# Side-chain changes in a nanobody designed against a PadR family regulator

The target, a PadR family transcriptional regulator from Micromonosporaceae: MDTTQLLKGVLDLACLAALRDEDGYGYDILRRLRMSGLTEVGDASVYGTLRRLFNAGLLTTYVVPSDEGPHRKYYALNTAGRAELQRSGKIWHGFASTMDDLLRERETA

The starting binder, a nanobody numbered sequentially along its chain: EVQLVESGGGLVQPGGSLRLSCAASGFTFSDGGMSWVRQAPGKGLEWVSYIFRSGKRANYADSVKGRFTISRDNSKNTLYLQMNSLRAEDTASYYCARYNVDIGLLDVWGQGTLVTVSS

Co-folded model of the target and the binder:
Amino acid sequence: MDTTQLLKGVLDLACLAALRDEDGYGYDILRRLRMSGLTEVGDASVYGTLRRLFNAGLLTTYVVPSDEGPHRKYYALNTAGRAELQRSGKIWHGFASTMDDLLRERETA
Amino acid sequence: EVQLVESGGGLVQPGGSLRLSCAASGFTFSDGGMSWVRQAPGKGLEWVSYIFRSGKRANYADSVKGRFTISRDNSKNTLYLQMNSLRAEDTASYYCARYNVDIGLLDVWGQGTLVTVSS
């Protein structure tokens, strides 16, 4: 099992987390994920995830005029998206704690 | 109650500087971006600048780029516009506006502060 397979289970949460501190367009979010260590994440996966999250009512989009280059479609967490990030983050922490316990080498008598 | 209150407008000579402030209350300021929009006497609204919710990124209209700087202090719930090298065409009422993340639009506006650039 590689990082790509692990990512399939958590990409929604990862994209929500990438928007926690700042709005972004699709390439911003991809770049933030890769800089955080998810270096195998691809463009299509991120854009597909953003579309799914938007359709689920967790994101808002907007366009900001640019002084140079193309106008970009930015994604932002709305109120529901921030709530979902918090809820799913708690679930992840519980899951990660359980997996850490399962993977920890135990002493035996 | 959601409110935005602008201040810092006044009369200034061409080439001068002014700093506008916008005090926000009644909502979580750091949840969304903010804009400055201006209206010259007898004209329509002109977007001036947008700042993202973190305060680390901003966009400007071509007409003010290099002369104006938008900033925000999320700990003080305050938005700023530093205006340098002012010109007669910058004369306008300046409004701050909240970007509402739930509906995707500028939904709350201040009452405006008048900036007059004249010899």

The target site comprises an acidic loop (Asp21, Glu22, Asp23), a strand surface (Thr60, Tyr62, Tyr74) with neighboring Val64 and Pro65, and helix residues Asp28, Arg32, Thr79 and Arg82. All structures and outcomes here are computed, not measured. Each trial modifies the baseline, the best design so far.

## 1. R57F

Binder Arg57, in CDR2, forms a salt bridge with target Asp28 but lies near the like-charged Arg32. With R57F, predicted binding is about level with the baseline, which stands. Phenylalanine rests against target Glu22 instead. Losing an attraction and a repulsion together may roughly balance out.

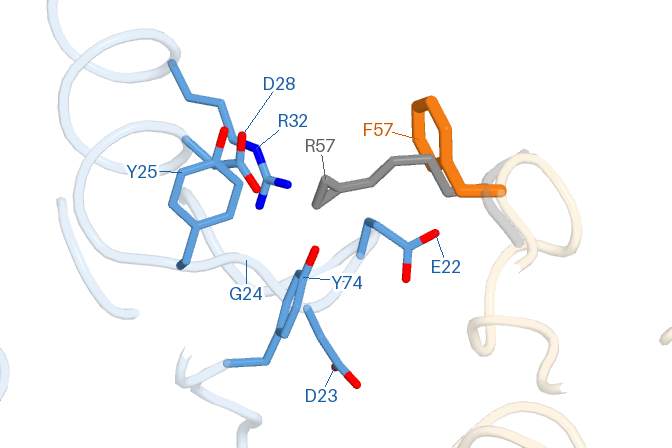
R57F near target Glu22, Asp28 and Arg32, with the old side chain gray, the new one orange and target residues blue. Only one of the repeated predictions is pictured each time, with dashes for its possible hydrogen bonds; the description keeps to bonds found in a majority of the models.

## 2. S54N and V101T

Binder Ser54 (CDR2) hydrogen-bonds to target Glu22, while Val101 (CDR3) contacts Asn78 and bonds through its backbone to Thr60. When S54N and V101T are introduced, predicted affinity falls, and neither is kept. The complex cannot be modelled reliably, so the cause is unresolved.

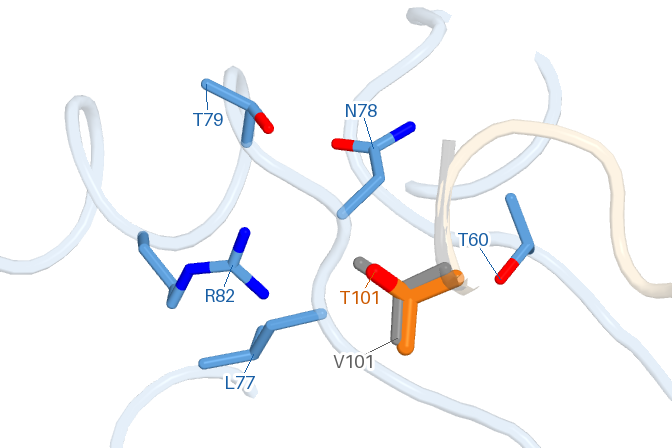
V101T beside target Thr60 and Asn78.

## 3. F52M

Binder Phe52, in CDR2, lies against target Glu22, Tyr62, Val64 and Tyr74. With F52M, predicted affinity falls, so Phe52 stays. No dependable binding geometry emerges. Flexible methionine may fill this largely aromatic surface less well than a flat ring.

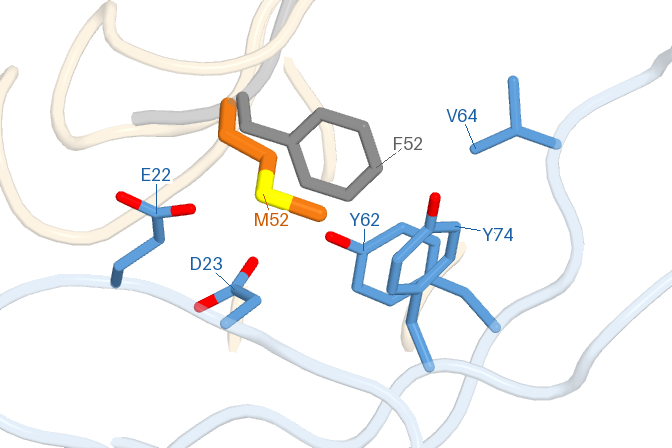
F52M among target Glu22, Tyr62, Val64 and Tyr74.

## 4. D31Y and S54R

Binder Asp31, in CDR1, forms a salt bridge with target Arg82, and Ser54 bonds to target Glu22. Together, D31Y and S54R weaken predicted binding and are discarded. The binder's placement becomes uncertain, and neither change can be blamed individually.

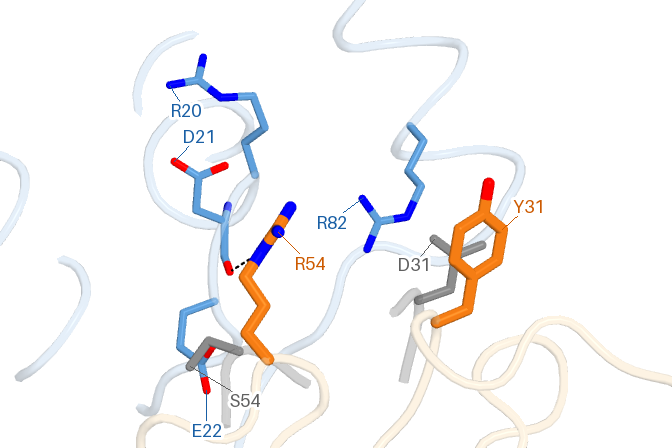
D31Y and S54R with target Glu22 and Arg82.

## 5. D31W

Binder Asp31 both touches target Arg82 and pairs with its charge. With D31W, predicted binding rises, making this the new baseline. Tryptophan lies against Arg82, while binder Phe52 loses contact with target Tyr62. The broad indole ring plausibly offers arginine packing and cation–π attraction worth more than an exposed salt bridge.

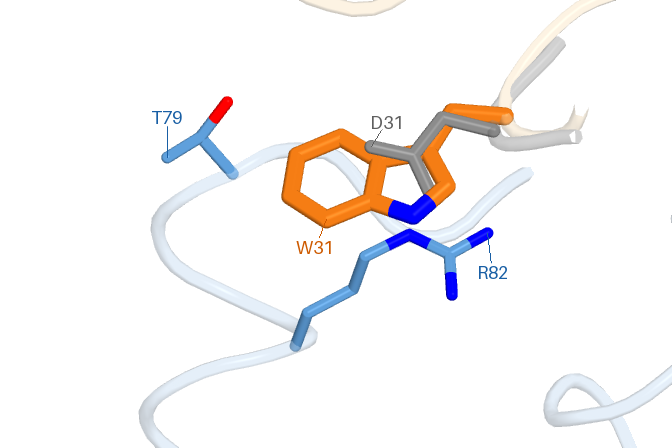
D31W beside target Thr79 and Arg82.

## 6. R57Y

Binder Arg57 sits between attraction to target Asp28 and repulsion from Arg32. When R57Y is introduced, predicted affinity holds, and the baseline is retained. Tyrosine contacts target Glu22, and binder Asn59 loses its hydrogen bond to the backbone of target Pro65. Again, the charge at position 57 seems dispensable.

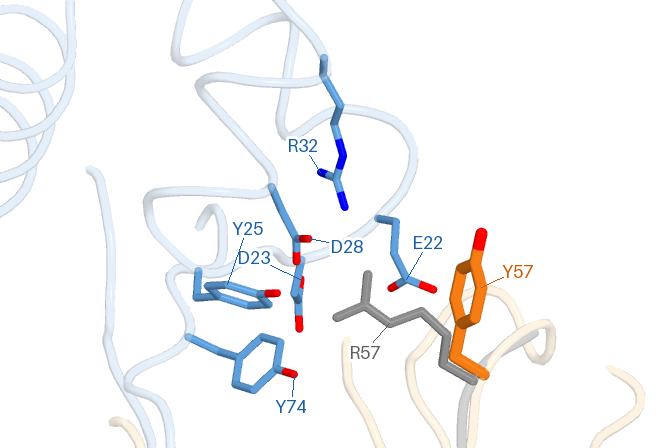
R57Y near target Glu22, Asp28 and Arg32.

## 7. S54K and D102I

Binder Ser54 hydrogen-bonds to target Glu22, and Asp102, in CDR3, bonds to the backbone and side chain of target Thr79. With S54K and D102I, predicted affinity falls sharply, and both are dropped. No trustworthy complex is obtained. Isoleucine cannot reproduce aspartate's hydrogen bonds, but the lysine may also contribute.

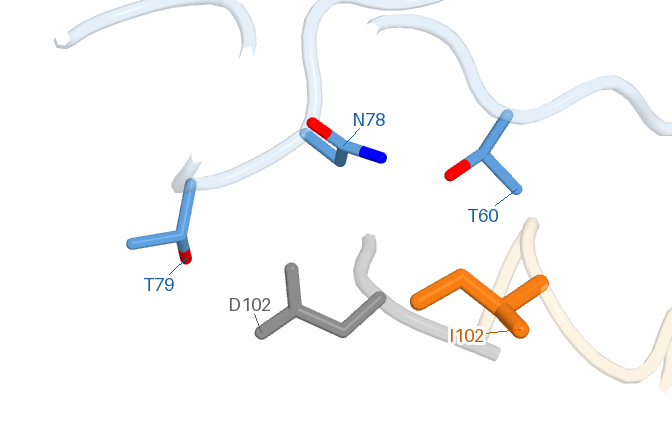
D102I, laid onto the earlier design's pose, near target Thr60, Asn78 and Thr79.

## 8. F52I

In this baseline, binder Phe52 touches target Glu22, Val64 and Tyr74. F52I greatly weakens predicted binding and is not kept. The model settles on no reliable arrangement. Isoleucine is hydrophobic but short and branched, which suggests that shape matters here as well.

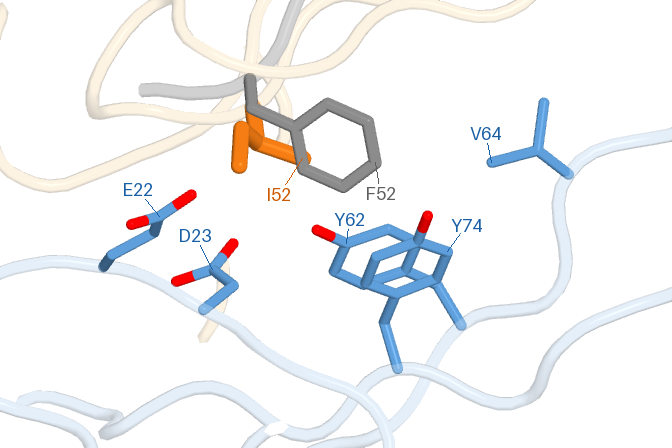
F52I among target Glu22, Val64 and Tyr74.

## 9. R57S

Binder Arg57 pairs with target Asp28, close to Arg32. With R57S, predicted binding is essentially flat, so the baseline stands. Serine only grazes target Glu22, binder Asn59 loses its bond to target Pro65, and binder Asp62 approaches the like-charged target Glu68. Position 57 apparently does not need bulk either.

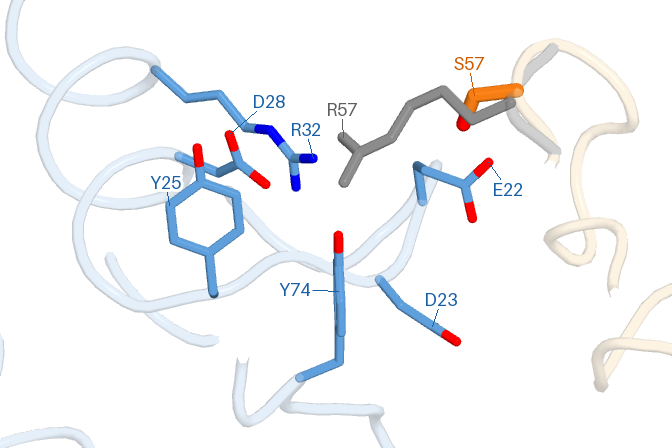
R57S near target Glu22, Asp28 and Arg32.

## 10. Y50V and R57D

Binder Tyr50, in CDR2, hydrogen-bonds to target Tyr62 and rests on it and Val64, while Arg57 pairs with target Asp28. When Y50V and R57D are introduced, predicted affinity drops steeply, and both are rejected. The docking is too uncertain to interpret. Lost ring packing, a negative charge facing acidic target residues, or both could be responsible.

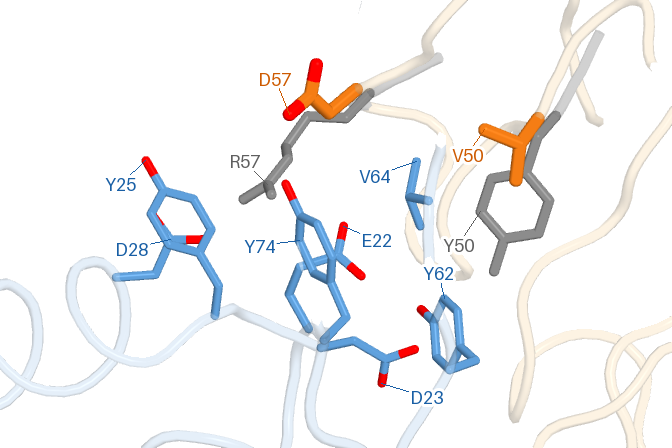
Y50V and R57D with target Asp28, Tyr62 and Val64.

## 11. Y50F and N59A

Binder Tyr50 hydrogen-bonds to target Tyr62. Asn59, also in CDR2, touches target Val64 and bonds to the Pro65 backbone. With Y50F and N59A, predicted affinity rises, and both enter the baseline.

Phe50 keeps the packing on target Tyr62 and Val64, and Ala59 only brushes Val64 and Pro65. Binder Phe52 regains target Tyr62, while framework Lys65 loses its salt bridge to target Glu68. Removing polar groups may let the rings settle better on this hydrophobic patch, though neither change is isolated.

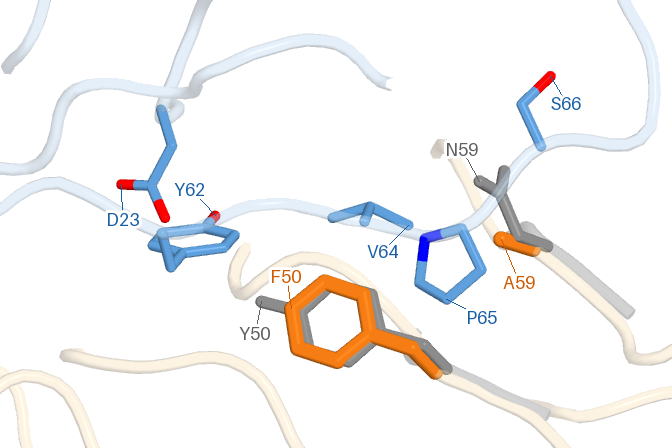
Y50F and N59A beside target Tyr62, Val64 and Pro65.

## 12. F52D

Binder Phe52 again spans target Glu22, Tyr62, Val64 and Tyr74. F52D severely weakens predicted binding and is discarded. Aspartate gives up that packing and sits near the negative Glu22. Binder Ser54 loses its bond to Glu22, and Arg57 trades a bond to the target Asp23 backbone for contact with Tyr74. Charge repulsion probably compounds the loss of the ring.

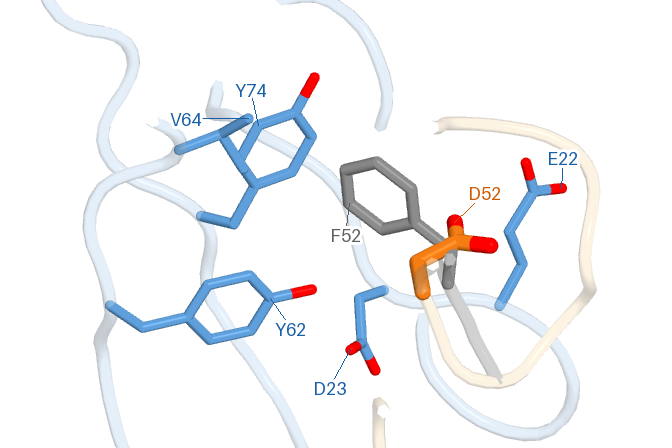
F52D among target Glu22, Tyr62, Val64 and Tyr74.

## 13. F52L and R57A

Binder Phe52 covers the target's Tyr62, Val64 and Tyr74 patch and touches Glu22, while Arg57 engages target Asp23 and Asp28. With F52L and R57A, predicted binding is far below the baseline, which stands. Leucine reaches only Glu22 and Tyr74, and alanine makes no lasting contact. Given the earlier tolerance at position 57, leucine is the likelier cause.

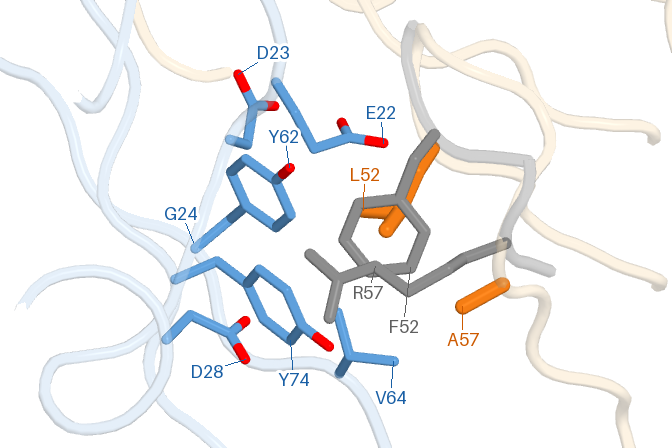
F52L and R57A with target Glu22, Asp28, Tyr62 and Tyr74.

## 14. R57S and Y99N

Binder Arg57 engages target Asp23 and Asp28, and Tyr99, in CDR3, leans on target Tyr62. When R57S and Y99N are introduced, predicted affinity roughly holds, and neither is adopted. Serine has no persistent target contact, and asparagine scarcely reaches Tyr62. Neither original side chain appears essential.

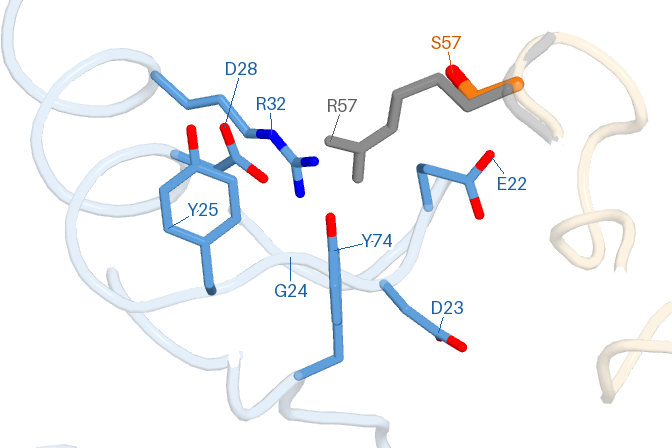
R57S near target Asp23, Asp28 and Arg32.

## 15. F52H and G55N

Binder Phe52 lies on the target's tyrosine patch, whereas Gly55, in CDR2, has no steady target contact. With F52H and G55N, predicted affinity falls sharply, and the baseline is retained.

Histidine touches target Tyr62 and Tyr74 and hydrogen-bonds to Tyr62, but misses Val64 and Glu22. Asn55 stays clear of the target. Binder Arg57 shifts its hydrogen bond from target Asp23 to Tyr74, and Val101 loses its bond to target Thr60. A smaller, polar ring may suit the patch poorly, although replacing glycine could also strain the loop.

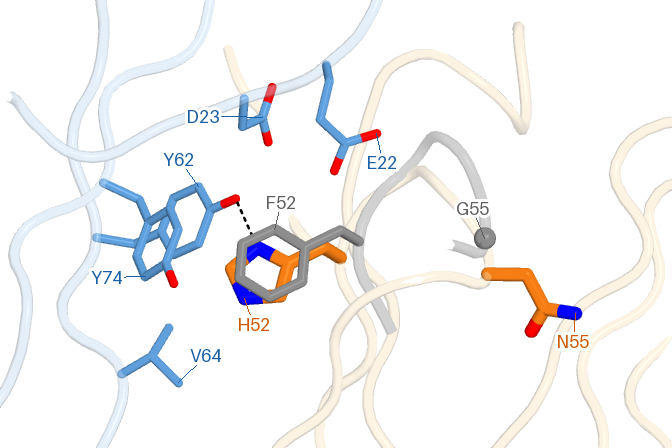
F52H and G55N with target Tyr62, Val64 and Tyr74.

## 16. R53N and Y99M

Binder Arg53, in CDR2, runs along the target's acidic loop, bonding to the Leu19 and Arg20 backbones and pairing with Asp23, but lies near target Arg82. Binder Tyr99 rests on target Tyr62. R53N and Y99M together improve predicted binding and join the baseline.

Asn53 touches target Glu22 and hydrogen-bonds to the backbone and side chain of Asp23, while Met99 maintains contact with Tyr62. Target Glu22 gains a salt bridge with binder Arg57, loses contact with Phe52, and touches Ser54 without a hydrogen bond. Relief of repulsion from Arg82 may help, but the two changes cannot be credited separately.

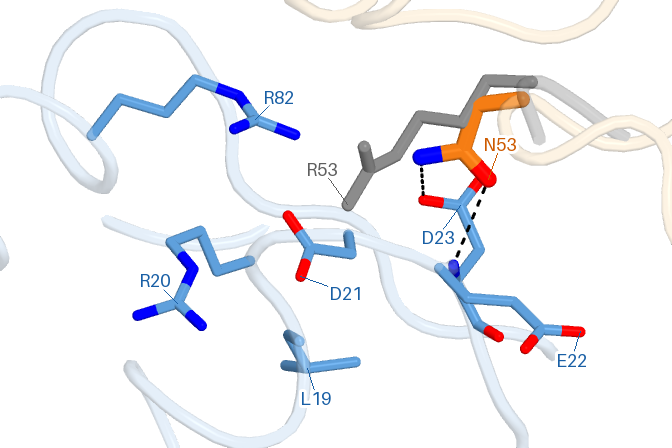
R53N near target Glu22, Asp23 and Arg82.

## 17. F50L and D102K

Binder Phe50 lies against target Tyr62 and Val64, and Asp102 bonds to target Thr79. With F50L and D102K, predicted binding is far down, so neither is kept. No credible complex is modelled. Losing the ring, replacing a hydrogen-bond acceptor with a positive donor, or both may explain it.

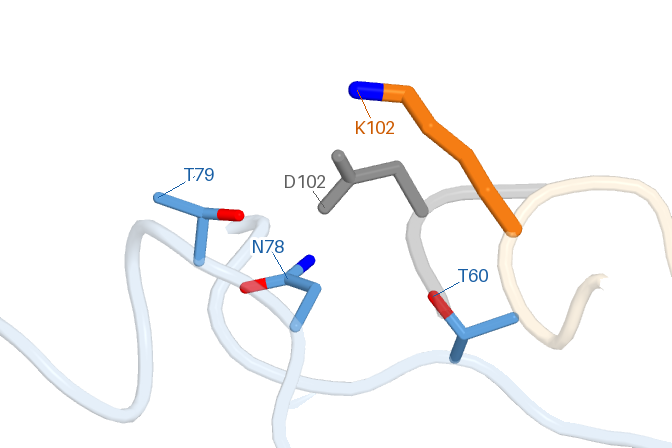
D102K near target Thr60, Asn78 and Thr79.

## What the target wants from a binder

The best design comes from trial 16 and carries D31W, Y50F, R53N, N59A and Y99M. Its interface is modelled confidently, and its predicted binding is far better than the starting design's.

Its sequence: EVQLVESGGGLVQPGGSLRLSCAASGFTFSWGGMSWVRQAPGKGLEWVSFIFNSGKRAAYADSVKGRFTISRDNSKNTLYLQMNSLRAEDTASYYCARMNVDIGLLDVWGQGTLVTVSS

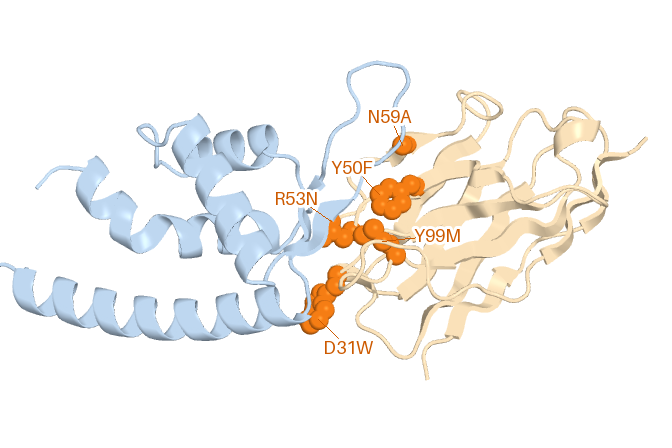
The final complex, with the target pale blue, the binder pale orange and side chains that differ from the start as orange spheres.

The predictions favor an aromatic core over target Tyr62, Val64 and Tyr74. Binder position 52 is best left as phenylalanine, since every variant replacing it fares worse. Position 50 appears to need a ring but no hydroxyl, on evidence from paired changes only. Tryptophan at 31 is favored over aspartate against target Arg82.

Around this core, the predictions support asparagine at binder position 53 against target Asp23, together with methionine at 99, and alanine at 59 alongside Phe50. They also favor retaining binder Ser54 by target Glu22, Val101 by Asn78 and Asp102 bonded to Thr79, although these were only changed in pairs. Position 57 tolerates arginine, aromatics or serine. The changes to avoid are aliphatic or polar replacements of the core rings and, more tentatively, new negative charge facing the target's acidic loop.